# Antibody side chains at a DUF2218 surface

Target, a DUF2218 domain-containing protein from Comamonadaceae: MHAMFKPLSPQACSVSIEPLHMYCKTLRYEDAQGQFSVVVEYDVHGDVLLWELDIPADEARRKEVIENMESFLAKGPRKLRVAWKQSR

Starting antibody Fv: VH: EVKLDETGGGLVQPGRPMKLSCVASGFKVDLVYINWVRQSPEKGLEWVAQISTKEDGSETYYSDSVKGRFTISRDDSKSSVYLQMNNLRAEDMGIYYCTSFQALLDYWGQGTLVTVSA VL: DVVMTQTPLSLPVSLGDQASISCRSSQSLVDDLGQTWLHWYLQKPGQSPKLLIYKANIRISGVPDRFSGSGSGTDFTLKISRVEAEDLGVYFCSQSFTNILTFGGGTKLEIK

The two are predicted to dock like this:
């Protein structure tokens, strides 16, 4: 077990990424409406690949979550890339 | 574009060392898992060694067949990964590939041939 | 260690046939979040292997839709709906579940 740090965020959300196996990580997301975990994958360019339909929410909520994640991650070294299961 | 280029293969006598190099271009080598995989007619594709990302601690892993004899390392400033092979045996003979595999992306070099012969 | 067993070792076909290649792992390749860490490669003569199918059923960009992957747990199948000459070569399954790669023994797709 490793110590978790939840960085403070001005967007009223927090994102943390912790080990899972190899380039696959567990992304934990929290905002005022809830929290969840999802598998993400680091690609060869250091960006975070997220499969949109893995987000456990309806379409409107998924869009909001993705925007918040993009804004949060843009403060660090890794950008979010979003994919559909059958595309890409 | 992303490329992996292996060099350093050739003929070597049993018991002698050899060092392979893998030069990466188009990405930062410390952001990816790099593997050495070898191929022979007898054994097919055989994973040899892996080095993890810098963020994950640059941990190294080895197959049982090479543990104690081979060392994988990375030099970020030269965009390179190395395989130091000591005490080479006939069963180590084959084409050695440097490969990066993650997140829908798969890169293999062209391979470098290692021949172990008296 | 995970053992990957492929059948058949050789698969002779005529162009236009359907081909089916089987891969079995000695343990489940499904992680705690439901992701399947089984992949398919094609190695054409004189070339290095190239990834075709990621995580059991995701075609890599540029791979024709006549290729499809399926399966769950320990049993996996690669199908080619209409074999073309460019599909000939050796197919490997591979797992990355255990933080290292291991490969099946290969299946040679060749003309009858």
């Amino acid at each position: 077990m490793h110590a978790m740090f939840k960085p403070l965020s001005p967007q009223a959300c927090s994102v943390s990424i912790e080990p899972l196996h190899m380039y696959c990580k567990t992304l934990r997301y929290e905002d005022a409406q809830g929290q969840f975990s999802v598998v993400v994958e680091y690609d060869v360019h250091g960006d975070v690949l997220l499969w949109e339909l893995d987000i456990p929410a309806d379409e409107a909520r998924r869009k909001e979550v993705i925007e918040n994640m993009e804004s949060f991650l843009a403060k660090g070294p890794r950008k979010l890339r979003v994919a559909w299961k059958q595309s890409r | 574009e992303v490329k992996l280029d292996e060099t350093g293969g050739g003929l070597v006598q049993p018991g002698r060392p050899m060092k392979l190099s893998c030069v990466a271009s188009g990405f930062k080598v410390d952001l990816v898992y790099i593997n050495w995989v070898r191929q022979s007619p007898e054994k097919g594709l055989e994973w040899v060694a892996q080095i993890s990302t810098k963020e994950d601690g640059s941990e190294t892993y080895y197959s049982d067949s090479v543990k104690g004899r081979f060392t994988i390392s990375r030099d970020d400033s030269k965009s390179s990964v190395y395989l130091q092979m000591n005490n080479l045996r006939a069963e180590d003979m084959g084409i050695y590939y440097c490969t990066s595999f993650q997140a829908l992306l798969d890169y293999w070099g062209q391979g470098t041939l290692v021949t172990v012969s008296a | 260690d995970v053992v990957m067993t492929q059948t058949p070792l050789s698969l002779p076909v005529s162009l236009g046939d359907q081909a089916s290649i089987s891969c079995r792992s000695s343990q489940s390749l499904v992680d705690d979040l439901g992701q399947t860490w089984l992949h398919w490669y094609l190695q054409k003569p004189g070339q290095s292997p190239k990834l075709l199918i990621y995580k059991a059923n995701i075609r890599i960009s540029g791979v024709p839709d006549r290729f499809s992957g399926s399966g769950s747990g320990t049993d996996f199948t690669l199908k080619i709906s209409r074999v073309e000459a460019e599909d000939l070569g050796v197919y490997f399954c591979s797992q990355s579940f255990t933080n290292i790669l291991t490969f099946g023994g290969g299946t040679k797709l060749e003309i009858k």

The site spans strands carrying H21, V39, E41, D43 and W51, loops carrying M22, Y23, V44 and R78, and helical D54. Binder residues take the prefix H: (heavy) or L: (light) and are numbered sequentially along each chain; target residues have no prefix.

All structures and binding changes here are computed, not measured. Each step alters the parent, the best design so far.

## Step 1

Problem: L:L33 in CDR-L1 rests against V39. Is L:L33I an upgrade or a downgrade?

Solution: Neither; a sideways move is predicted, so the parent stays. Isoleucine also meets V39, suggesting either hydrophobic shape serves.

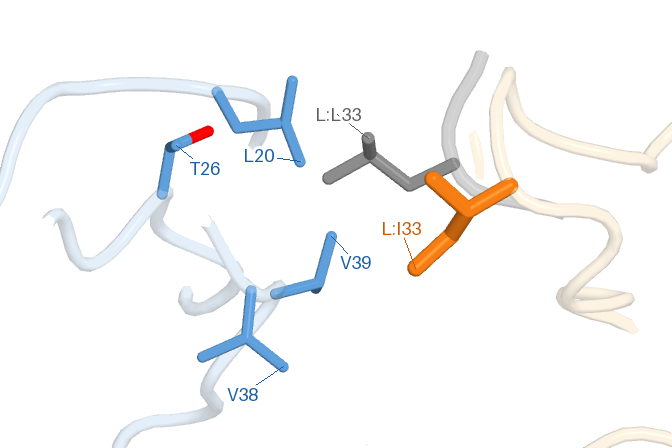
L:L33I near V38 and V39, with the old side chain gray, the new orange and target residues blue. Dashes in these pictures mark polar contacts in a single prediction; a bond that most other predictions lack is treated as absent in the text.

## Step 2

Problem: In CDR-L1, L:D31 has no consistent contact and L:Q35 touches V39. How do L:D31V and L:Q35G affect the bound state?

Solution: It is modelled as essentially unaltered, and the parent stands. Neither new residue engages the target. H:Q102 loses its backbone hydrogen bonds, perhaps offset by a new bond from H:E55 to Y42.

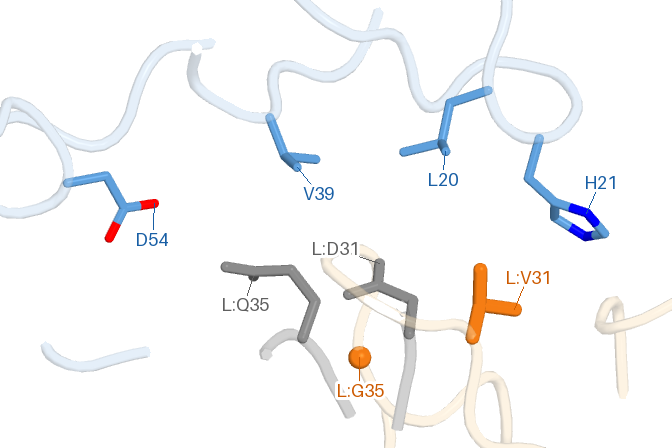
L:D31V and L:Q35G near H21 and V39.

## Step 3

Problem: H:Y107 in CDR-H3 lies against V44, and L:K55 in CDR-L2 forms a salt bridge with E41. What consequence do H:Y107S and L:K55W have for binding?

Solution: Predicted binding weakens, and both are dropped. Serine only grazes V44. Tryptophan meets E41, W51 and R88 but cannot supply the lost charge. Either swap could be responsible.

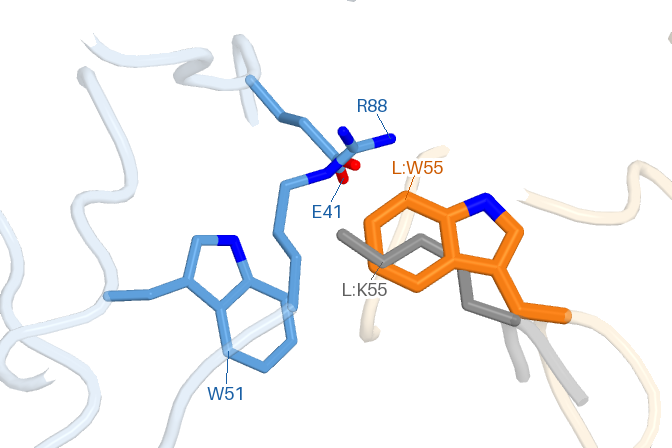
L:K55W with E41, W51 and R88.

## Step 4

Problem: H:Y33 in CDR-H1 contacts M22 and Y23; H:F101 in CDR-H3 contacts Y23. Does H:Y33R with H:F101R retain, exceed or fall short of the parent's binding?

Solution: It is predicted to fall short and is discarded. The complex cannot be placed reliably, so its contacts offer no explanation. Replacing both rings with charges may suit this largely nonpolar patch poorly.

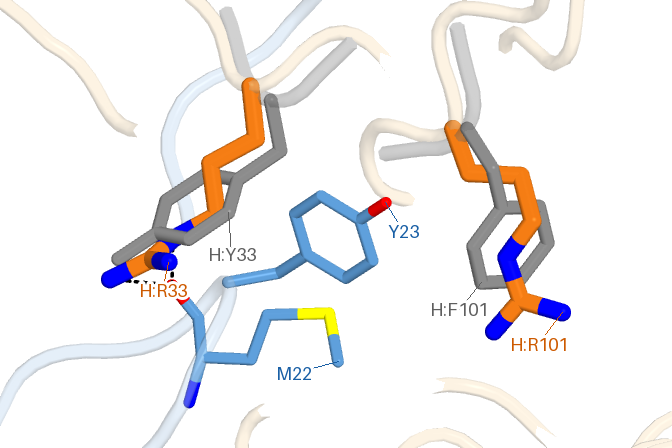
H:Y33R and H:F101R with M22 and Y23.

## Step 5

Problem: H:L104 in CDR-H3 sits against L49 and W51. Is H:L104S an upgrade or a downgrade?

Solution: Neither, by prediction; leucine stays. Serine gives up both contacts while H:L105 reaches D43. This hydrophobic contact appears dispensable here.

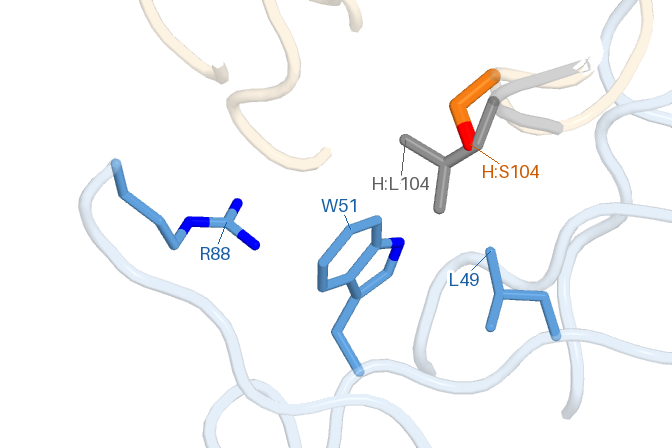
H:L104S near L49 and W51.

## Step 6

Problem: H:F101 leans on Y23. How would you characterise the impact of H:F101L on the bound state?

Solution: The modelled complex is stabilised, making this the parent. Leucine only brushes Y23, but H:F27 gains V44 and H:A103 gains L49. Removing the ring may let neighbouring residues settle closer.

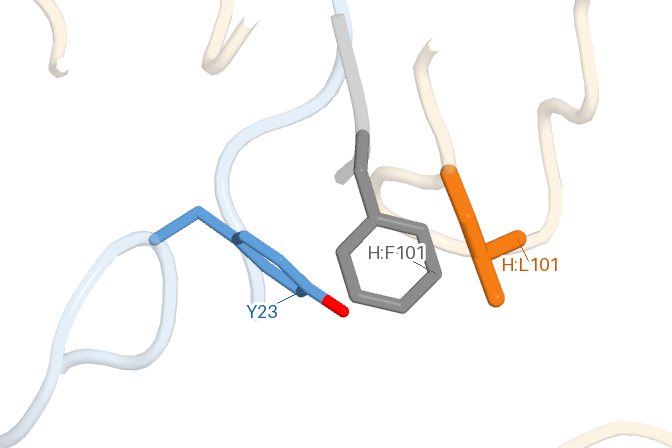
H:F101L beside Y23.

## Step 7

Problem: H:Q102 in CDR-H3 contacts Y23 and D43 and hydrogen-bonds to the Y42 and D43 backbone. L:Q35 touches V39; in CDR-L3, L:S96 grazes M22 and L:F97 grazes H21. What do H:Q102G, L:Q35K, L:S96T and L:F97L do to binding?

Solution: Predicted binding strengthens, and all are kept. Glycine leaves only glancing contacts, while lysine keeps V39 and adds a salt bridge to D54. Threonine meets M22 and Y23, its backbone bonding to H21, which leucine also contacts. H:L31 gains P77 and R78. Charge pairing and closer packing may both help, but no swap is isolated.

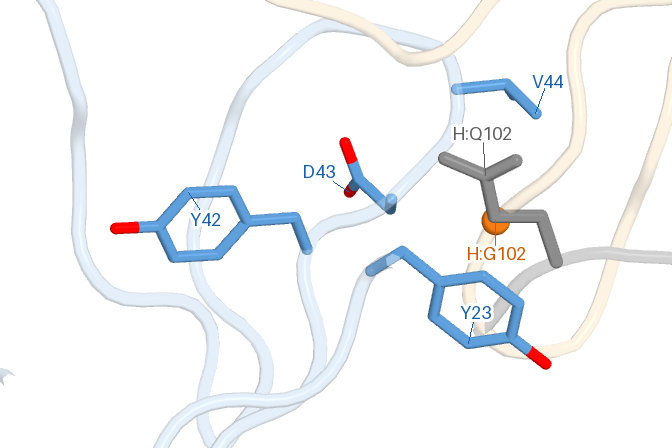
H:Q102G with Y23, Y42, D43 and V44.

## Step 8

Problem: H:L101 now rests against Y23. Does H:L101R retain, exceed or fall short of the parent's binding?

Solution: It is expected to retain it, so leucine remains. Arginine lies against M22 and Y23, perhaps using its hydrocarbon stem. This tolerance points to H:Y33R as the likelier trouble in step 4, although the parents differ.

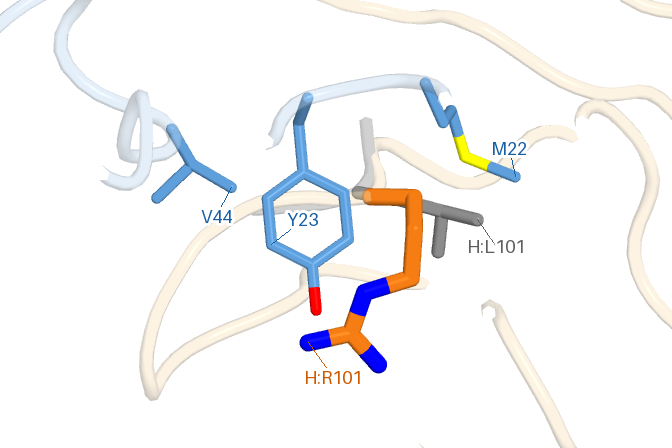
H:L101R with M22 and Y23.

## Step 9

Problem: L:L33 contacts V38 and V39, and L:L97 contacts H21. Is L:L33S with L:L97M an upgrade or a downgrade?

Solution: A sideways move is computed, and neither is kept. Serine merely skims V39 and methionine H21, while L:T96 gains a hydrogen bond to Y23. Neither leucine seems essential.

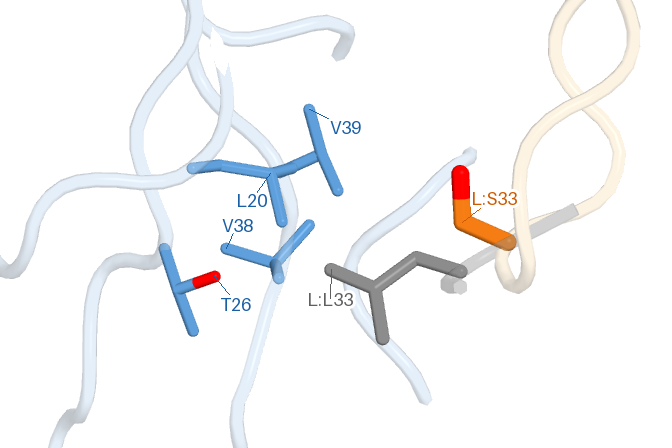
L:L33S near V38 and V39.

## Step 10

Problem: L:Y54 in CDR-L2 lies against Y23 and E41 and hydrogen-bonds to both. How does L:Y54R affect the bound state?

Solution: It is predicted to be destabilised, so tyrosine stays. Arginine forms a salt bridge with E41 but abandons Y23, and L:I58 loses W51. An added charge pair apparently cannot replace a ring and hydroxyl that fit both neighbours.

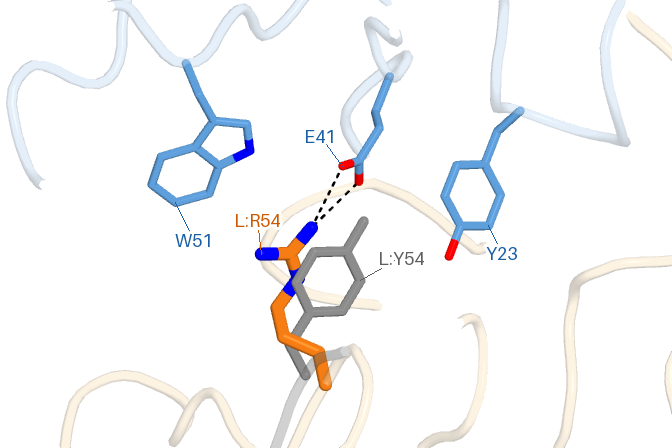
L:Y54R with Y23, E41 and W51.

## Step 11

Problem: L:D31 now hydrogen-bonds to H21, while L:K35 touches V39 and pairs with D54. What consequence do L:D31E and L:K35R have for binding?

Solution: Essentially none is predicted, and the parent stands. Glutamate loses H21. Arginine preserves V39 and D54 but approaches the like-charged R88. New CDR-L3 hydrogen bonds to H21 and Y23 may compensate.

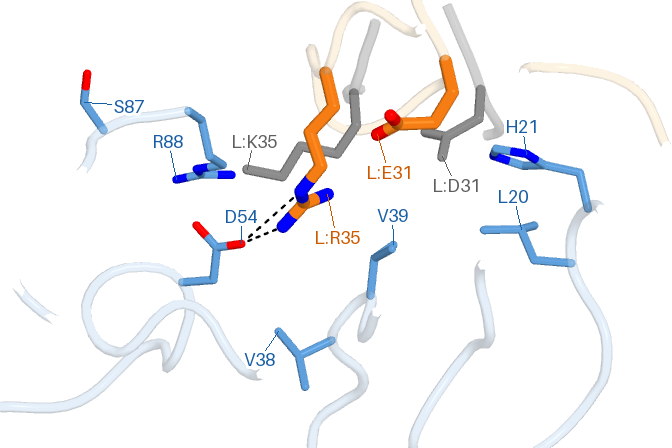
L:D31E and L:K35R near H21, V39, D54 and R88.

## Step 12

Problem: H:V32 in CDR-H1 contacts V44, and H:L101 contacts Y23. Does H:V32S with H:L101I retain, exceed or fall short of the parent's binding?

Solution: It exceeds it in the model and becomes the parent. Serine hydrogen-bonds to the V44 backbone, and isoleucine keeps Y23. The new bond or isoleucine's branched shape could explain the gain.

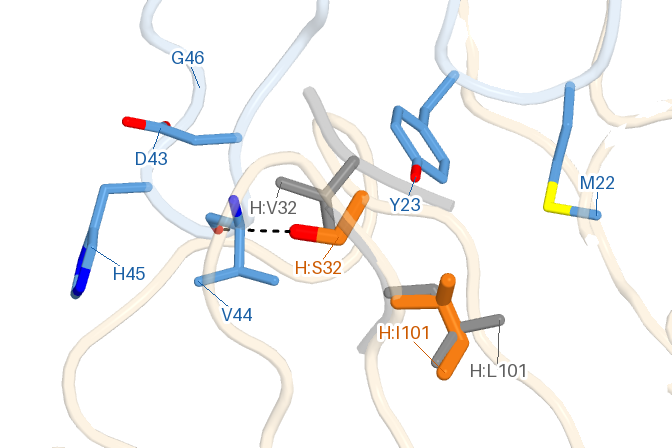
H:V32S and H:L101I with Y23 and V44.

## Step 13

Problem: H:L31 in CDR-H1 touches G46 and R78, and its backbone bonds to R78. Is H:L31D an upgrade or a downgrade?

Solution: Neither is predicted; leucine stays. Aspartate only grazes this region, forming no salt bridge with R78. H:S32 also loses its V44 bond, suggesting that bond is not indispensable.

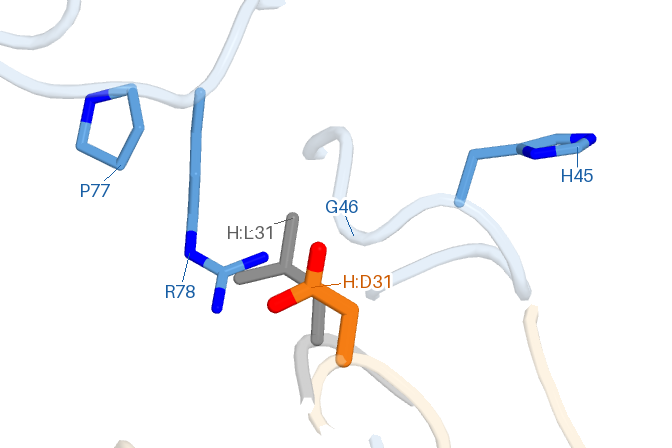
H:L31D near G46 and R78.

## Step 14

Problem: H:Q50 in CDR-H2 contacts M22, and L:I58 in CDR-L2 contacts W51. How do H:Q50W and L:I58Q affect the bound state?

Solution: It is computed as largely unaltered, and neither is adopted. Both keep their partners. H:Y33 and L:D31 lose hydrogen bonds, possibly balanced by extra packing around M22 and H21.

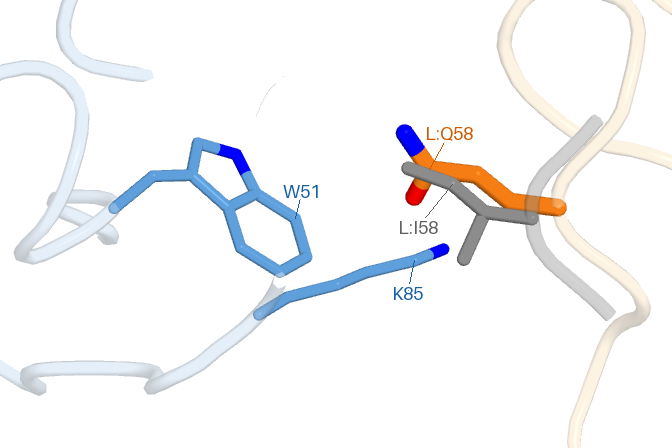
L:I58Q beside W51.

## Step 15

Problem: L:A56 in CDR-L2 has no lasting contact, and L:L97 now only skims H21. What do L:A56V and L:L97A do to binding?

Solution: Predicted binding strengthens, and both are kept. Valine brushes R88 and alanine brushes H21. Such faint contacts do not explain the gain.

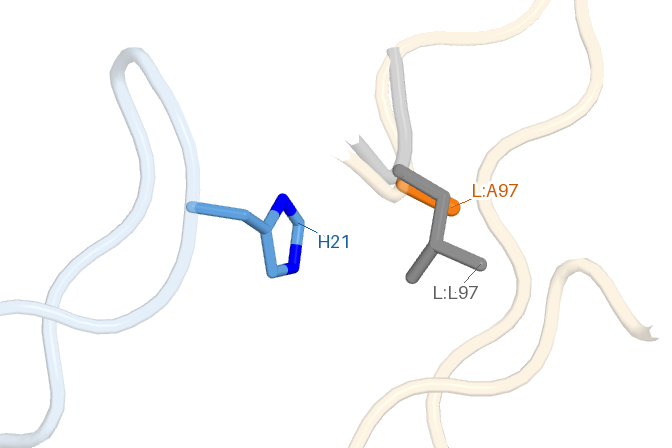
L:L97A near H21.

## What the target wants

The best design comes from step 15 and carries H:V32S, H:F101I, H:Q102G, L:Q35K, L:A56V, L:S96T and L:F97A. Its interface is confidently modelled, and its predicted binding is far better than the start's.

Final sequence: VH: EVKLDETGGGLVQPGRPMKLSCVASGFKVDLSYINWVRQSPEKGLEWVAQISTKEDGSETYYSDSVKGRFTISRDDSKSSVYLQMNNLRAEDMGIYYCTSIGALLDYWGQGTLVTVSA VL: DVVMTQTPLSLPVSLGDQASISCRSSQSLVDDLGKTWLHWYLQKPGQSPKLLIYKVNIRISGVPDRFSGSGSGTDFTLKISRVEAEDLGVYFCSQTATNILTFGGGTKLEIK

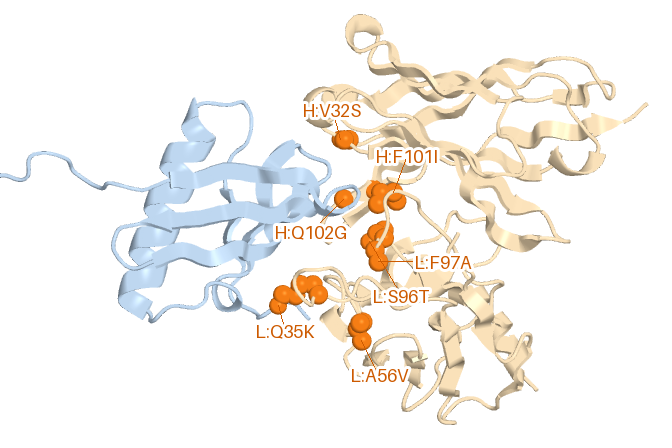
The final complex, with the target pale blue, the binder pale orange and side chains changed from the start as orange spheres.

The predictions favor aromatic residues around H21, M22, Y23 and E41. L:Y54 has the clearest support, H:Y33 has indirect support, and framework L:W37 makes broad contact but is untested. Beside Y23, aliphatic H:101 is preferred to phenylalanine.

The favored designs surround this centre with complementary charges: L:K55 to E41, L:K35 to D54, and the untested CDR-H2 residues H:E55 to R78 and H:D56 to K25. They place H:S32 and H:Y107 against V44, threonine at L:96, and small residues at H:102 and L:97, though these choices are tested only in combination. L:33, H:31 and H:104 appear tolerant.

The predictions argue against arginine at L:54, arginines at both H:33 and H:101, and losing H:Y107 and L:K55 together.